The binder covers a largely helical face of a bacterial KilA-N domain-containing protein, together with an adjoining strand and loop. It is a 92-residue minibinder that meets this surface with both its helices and its sheet.

Target sequence: MIRNWLRTRDTIEFLGLWESIHNSNFNPVEFDGFRKEAGANAFTLSPSQWINKTHAIGIVSKSGRYGGTFAHSDIALEFASWISAEFKLYLIQDYKRLKSDENSRLSLNWNLNREIAKIKGL

Starting design: MSLREFYRFLRERARRLIRLAEENPEFSPDEPLPEDVLFSDENGEALYLGIGRDEDGRLFFVIEARDEAAGQSVRFRVEAEELLRAVERRLR

The predicted pose of the binder on its target:
Amino acid sequence: MIRNWLRTRDTIEFLGLWESIHNSNFNPVEFDGFRKEAGANAFTLSPSQWINKTHAIGIVSKSGRYGGTFAHSDIALEFASWISAEFKLYLIQDYKRLKSDENSRLSLNWNLNREIAKIKGL
Amino acid sequence: MSLREFYRFLRERARRLIRLAEENPEFSPDEPLPEDVLFSDENGEALYLGIGRDEDGRLFFVIEARDEAAGQSVRFRVEAEELLRAVERRLR
């Protein structure tokens, strides 16, 4: 269903990866909270909650007659291909492959810091 | 359809809308240009590509998914030059 796009785990993970690469003010603690809840039947997430809690910049709202919800081009392309069932898997794999070396250090460090935080939370 | 075929298709439809906007410079939210259908299925789901102009006169695309059975839609706007650049990068 189209209305579920923002609340799916794959979407949250993609958005979090994009923000981690492009946004030094991104809040990874709030992101991790959403990621853990994503896909649950009662879970809902609005663009406003995402933006306000994580300090995301990839999606913005503009007011006025010419306003609306604007998305970074990478995010708009992910949205378009998520709607096409033929490309969901290919898009995720293709994006990771094309960006992996450039951004693998940031993704790896983010994942490692999460795992270390879990261990230290003893 | 492969991911590269999708990007080539999207580029072609986006370029068509740019030409339409250039041929009809008076279009506005009150007199919008027709949307293009990228995908539709027998279950009433469809993906549309539209074009708009912001307050500064810059073009943006509208990517809209509609579900007629549920009476719902989700739409995002994206600056037209940015979308085209992103598609071109993926096709290189």

All structures and outcomes here are computed rather than measured, so the predicted effects on binding may be mistaken. Substitutions always refer to the binder, and the starting design is the initial lead.

The first variant combines R77V, E82G and R90Q. Binder R77 pairs its backbone with the target strand at T69 and A71, E82 grazes target S73, and R90 forms a salt bridge with target D74. By the model, the variant is far less likely to bind. It has no reliable pose, so the cause cannot be assigned.

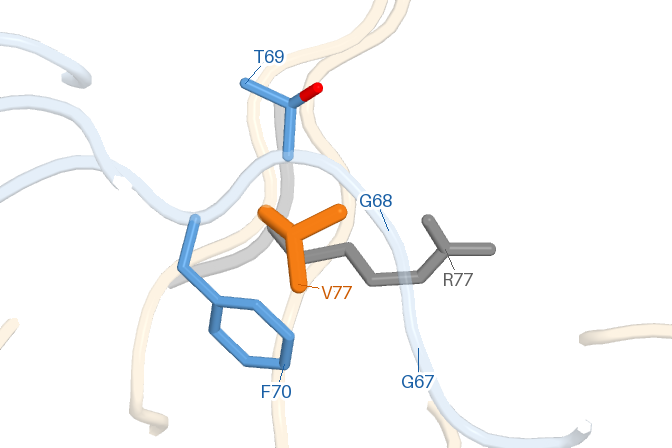
R77V beside target G67, G68, T69 and F70, with the old side chain gray, the new one orange and target residues blue. The close-ups each come from a single predicted structure, whose polar contacts are dashed; the text counts only contacts that most of the models share.

D30F, E82S and L83K alter the binder's salt bridge to target R65, its light touch on target S73 and its packing against target L77. Predicted binding becomes far less likely, again without a dependable pose. Placing a charged lysine against a leucine is one plausible cost.

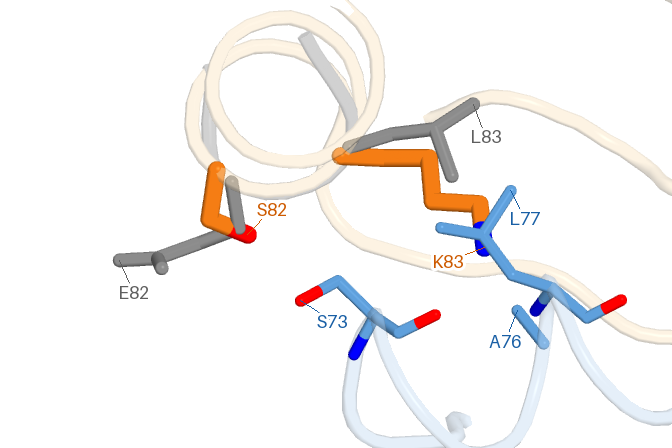
L83K and E82S near target S73, A76 and L77.

R77N shortens the strand-pairing residue, while E79Y replaces a nearby glutamate with no steady contact. The model rates this variant more likely to bind, and it becomes the current lead. Binder N77 keeps the backbone pairing, and Y79 hydrogen-bonds to target K62 and packs against target F70. The added aromatic contact may explain the gain, although neither substitution is tested alone.

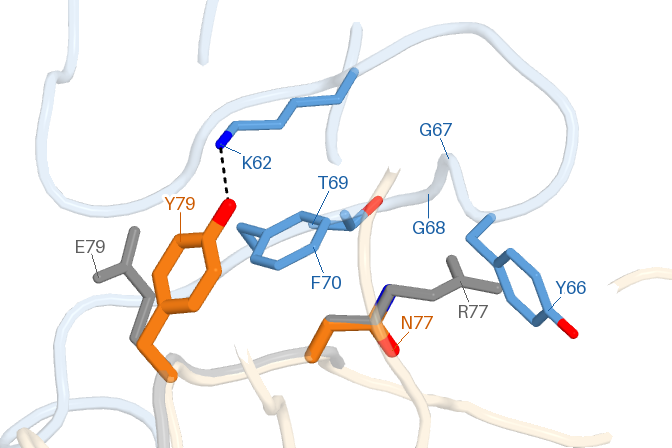
R77N and E79Y with target K62, T69 and F70.

The next variant carries R13Y, P34K, F76N and A86M. Binder F76 sits among target W5, I59, T69, A71 and F79. Binder P34 rests on target W110, while R13 and A86 make only glancing contacts. Binding is far less likely in the model, which finds no convincing pose. A small polar asparagine probably suits the hydrophobic pocket poorly.

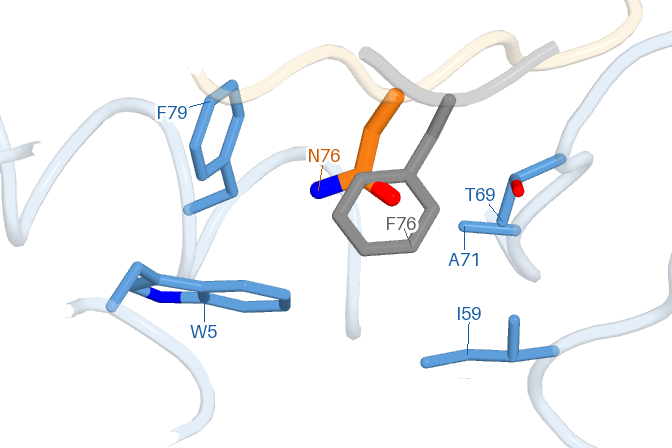
F76N with target W5, I59, T69, A71 and F79.

Y79W and R89T replace the tyrosine on target K62 and F70 and an arginine salt-bridged to target D74. The predicted likelihood of binding is about the same, and the lead stays. Binder W79 still packs on target F70, but the hydrogen bond and salt bridge disappear, suggesting that neither is essential.

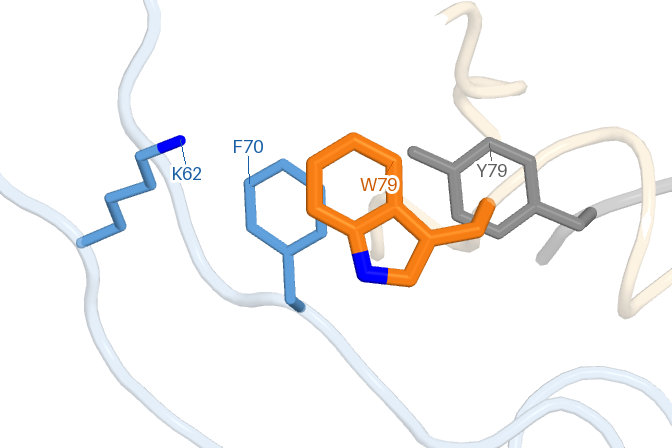
Y79W beside target K62 and F70.

V74Q, F76M and L83F change the valine on target I2 and F79, the pocket phenylalanine and the leucine on target L77. This combination is more likely to bind, by the model, and is carried forward. In a shifted pose, binder Q74 hydrogen-bonds to the backbone of target W5 and touches M1, N4, F79 and W82. Binder M76 packs among target W5, A71, I75 and F79, and F83 stays on target L77. The gain may come from adding a polar anchor while keeping the pocket filled.

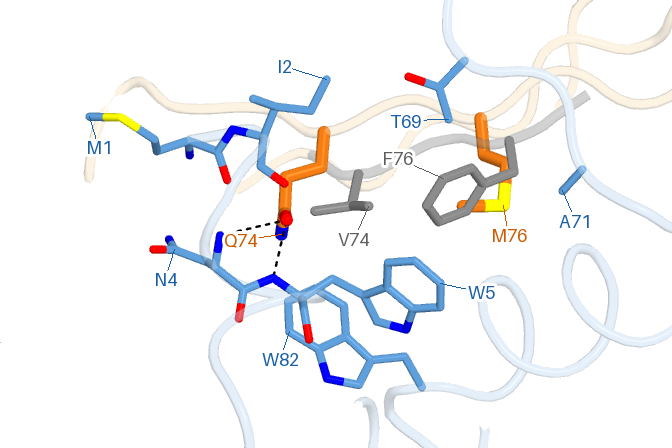
F76M and V74Q among target M1, I2, N4, W5, A71 and W82.

V78Y, A86Q and R90Y affect binder residues facing target S73, D74, A76 and L77. The model makes binding far less likely. Binder Y78 now reaches target A71, A76 and F79, Q86 lies on target S73 and L77, and Y90 has no steady partner. Binder I63 loses target A76, so the bulky tyrosine at 78 may be displacing close packing.

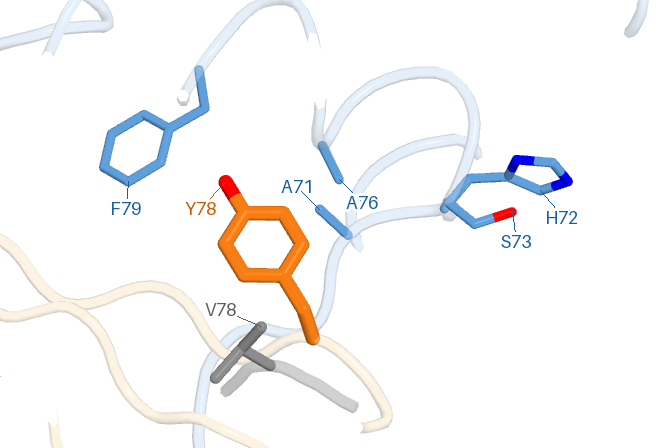
V78Y with target A71, S73, A76 and F79.

L47V, M76I and R90K alter the leucine on target A80, the pocket methionine and the arginine on target D74 and L77. The computed prospect of binding is essentially unchanged, so the lead is retained. Binder V47 meets target I83 and F87, I76 keeps target W5 and F79, and K90 touches target L77 without the salt bridge. The pocket appears to accept another hydrophobic shape.

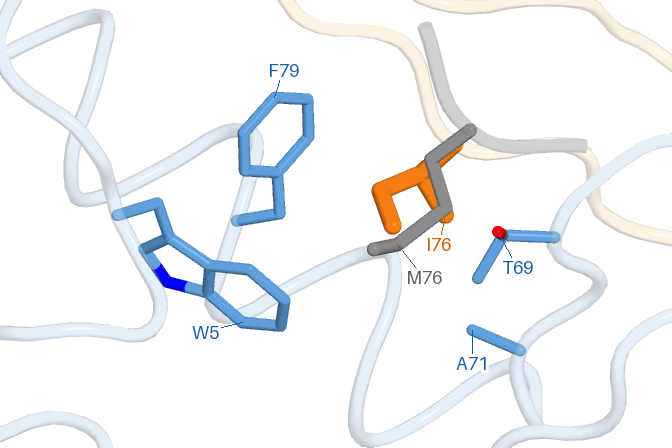
M76I with target W5, T69, A71 and F79.

In the variant with F6A, Y7R, P29M and Q74L, the replaced residues are two aromatics on target F87, a proline on target R65 and Y66, and the glutamine bonded to target W5. It is less likely to bind, according to the model. Binder R7 gains a salt bridge with target E78 and M29 keeps target Y66, but A6 makes little contact and L74 cannot form the side-chain hydrogen bond. Those losses may outweigh the new charge pair.

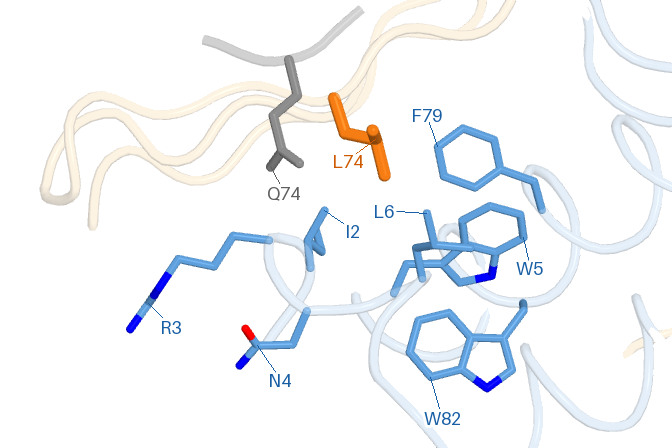
Q74L near target I2, N4, W5, F79 and W82.

E45R and Q72E change two binder strand residues that lack steady contacts. The model sees binding as about equally likely, and neither is kept. Binder E72 gains a hydrogen bond to target N4, to little apparent effect, while R45 finds no partner.

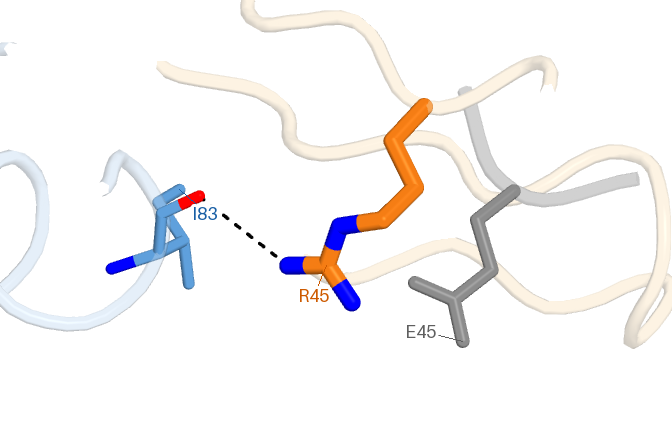
E45R near target I83.

E42V, N43R, E45R and A46S rework a binder loop and strand with no steady hold on the target. Binding becomes more likely in the model, making this the current lead. The pose shifts and binder R45 lies on target F87 and Y90, while V42 brushes target D94, S46 brushes target F87 and R43 stays free. Removing negative charge near target E86 and D94 may help. E45R brought no gain in the preceding variant, so any benefit from it seems to depend on context.

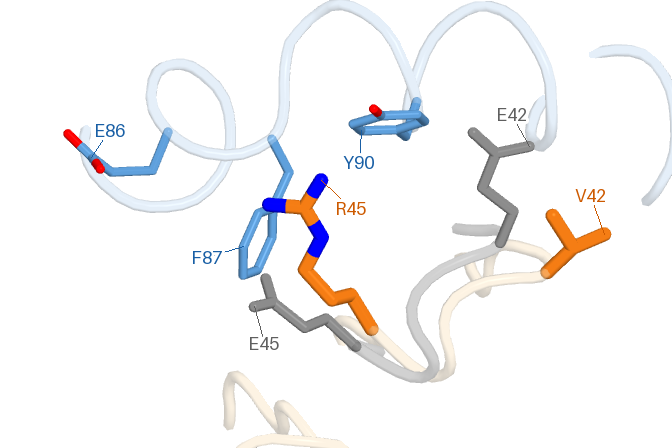
E45R and E42V near target E86, F87 and Y90.

D30G and F39L replace the aspartate paired with target R65 and a phenylalanine on target L91. Modelled binding is no more or less likely, and the lead holds. Binder G30 makes a backbone hydrogen bond to target Y66, L39 moves to target S84 and F87, and R45 pairs with target E86. These contacts may offset the ones lost.

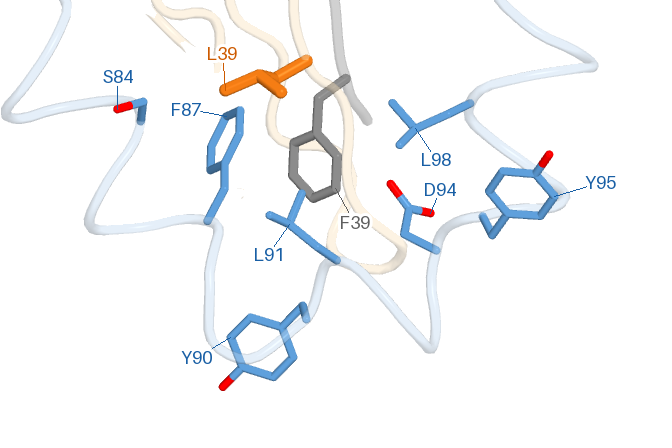
F39L with target S84, F87, Y90 and L91.

Another variant joins F39L, L47V, Q72E and N77S, at positions that touch target L91, I83, N4 and the paired strand, respectively. The model judges it less likely to bind. Binder S77 preserves the pairing, L39 and V47 reach target F87, and E72 bonds to target N4. Binder F60 and I63 lose target Y66 and A76, but the contacts do not single out a responsible substitution.

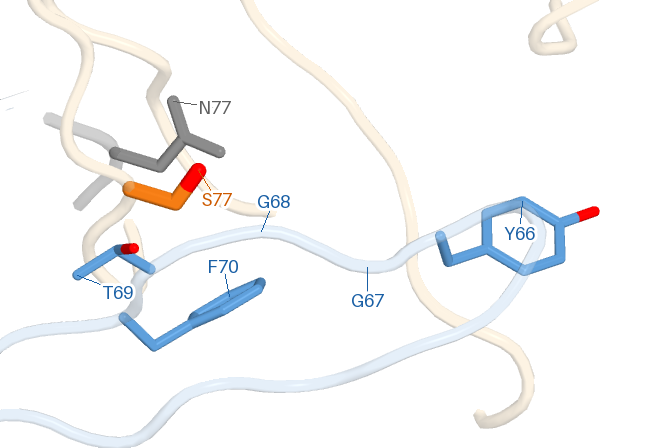
N77S beside target Y66, G67, G68, T69 and F70.

L10F, P29T, F39Y and F83Y act on binder residues that graze target L77, hold Y66, rest on L91 and cover A76 and L77, respectively. Predicted binding is less likely. Binder Y39 moves to target F87 and Y90, and Y83 keeps its partners, but F10 and T29 have no steady contact. Losing the proline's hold on the target loop may contribute.

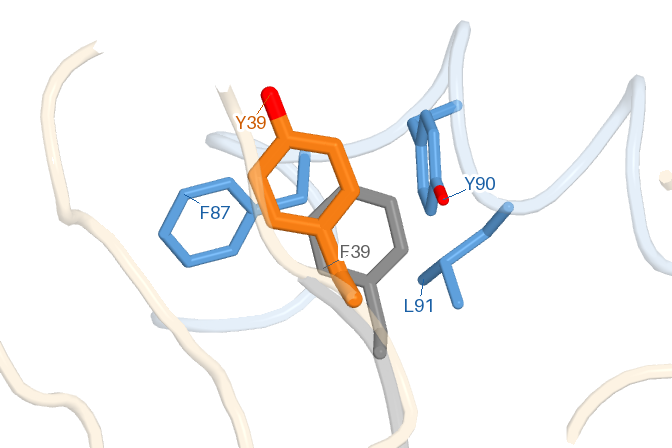
F39Y with target F87, Y90 and L91.

S40F, S73L and Q74S replace a free binder serine, another that grazes target M1, and the glutamine bonded to target W5. By the model, this variant is less likely to bind. Binder F40 only brushes target L91, L73 pairs with the backbone of target M1, and S74 bonds to the backbone of target M1 and I2. Serine is probably too short to replace glutamine's link to W5.

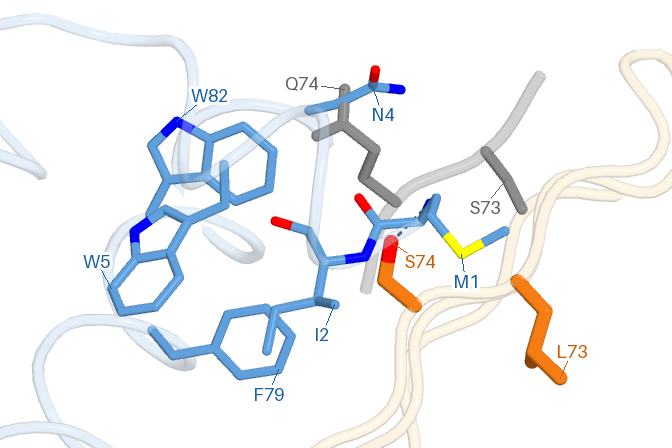
Q74S and S73L with target M1, I2, N4, W5 and F79.

L17E, Q74L, M76Q and F83Y change a binder leucine without steady contacts, the same glutamine, the pocket methionine and the phenylalanine on target A76 and L77. The variant is far less likely to bind in the model. Binder E17 gains bonds to target W110 and R114, and Y83 keeps its packing. However, L74 loses the hydrogen bond and Q76 retains only target F79. As with asparagine, an amide seems a poor match for the pocket.

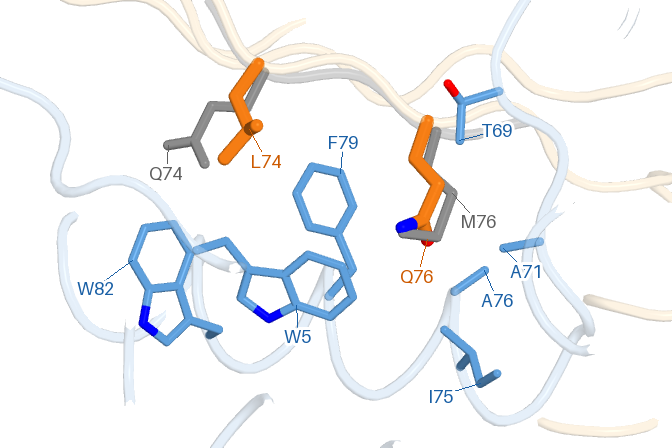
M76Q and Q74L among target W5, A71, I75, A76, F79 and W82.

The best design is the lead carrying E42V, N43R, E45R, A46S, V74Q, F76M, R77N, E79Y and L83F. It has a confidently predicted interface and is, by the model, far more likely to bind than the starting design.

Final design: MSLREFYRFLRERARRLIRLAEENPEFSPDEPLPEDVLFSDVRGRSLYLGIGRDEDGRLFFVIEARDEAAGQSQRMNVYAEEFLRAVERRLR

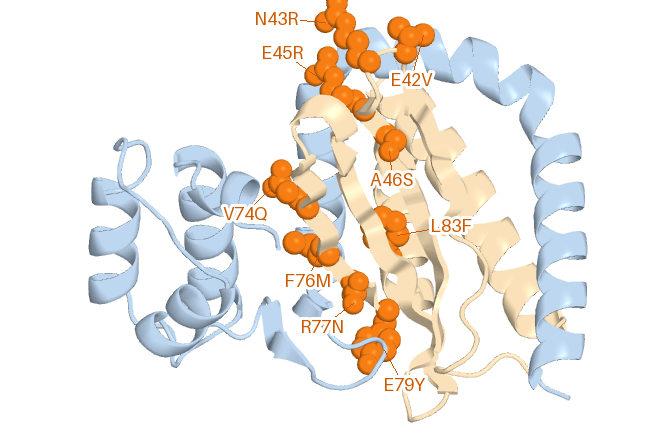
The final complex, with the target pale blue, the binder pale orange and side chains that differ from the start as orange spheres.

The predictions favor a binder strand that pairs with target T69 and A71 through position 77 and presents a hydrophobic side chain at 76 to the pocket around target W5 and F79. Flanking it, they favor glutamine at binder position 74 for the backbone of target W5, compact valine at 78 against target A76, and an aromatic at 79 on target F70. Further out, the preferred design places phenylalanine at 83 on target L77, proline at 29 on target Y66, and arginine at 45, in a less acidic setting, over target F87 and Y90.

The features to avoid are amides at binder position 76, leucine or serine at 74, bulk at 78, and lysine or tyrosine at 83. Salt bridges to target R65 and D74 appear dispensable. Because every variant combines substitutions, these preferences remain inferences about individual positions.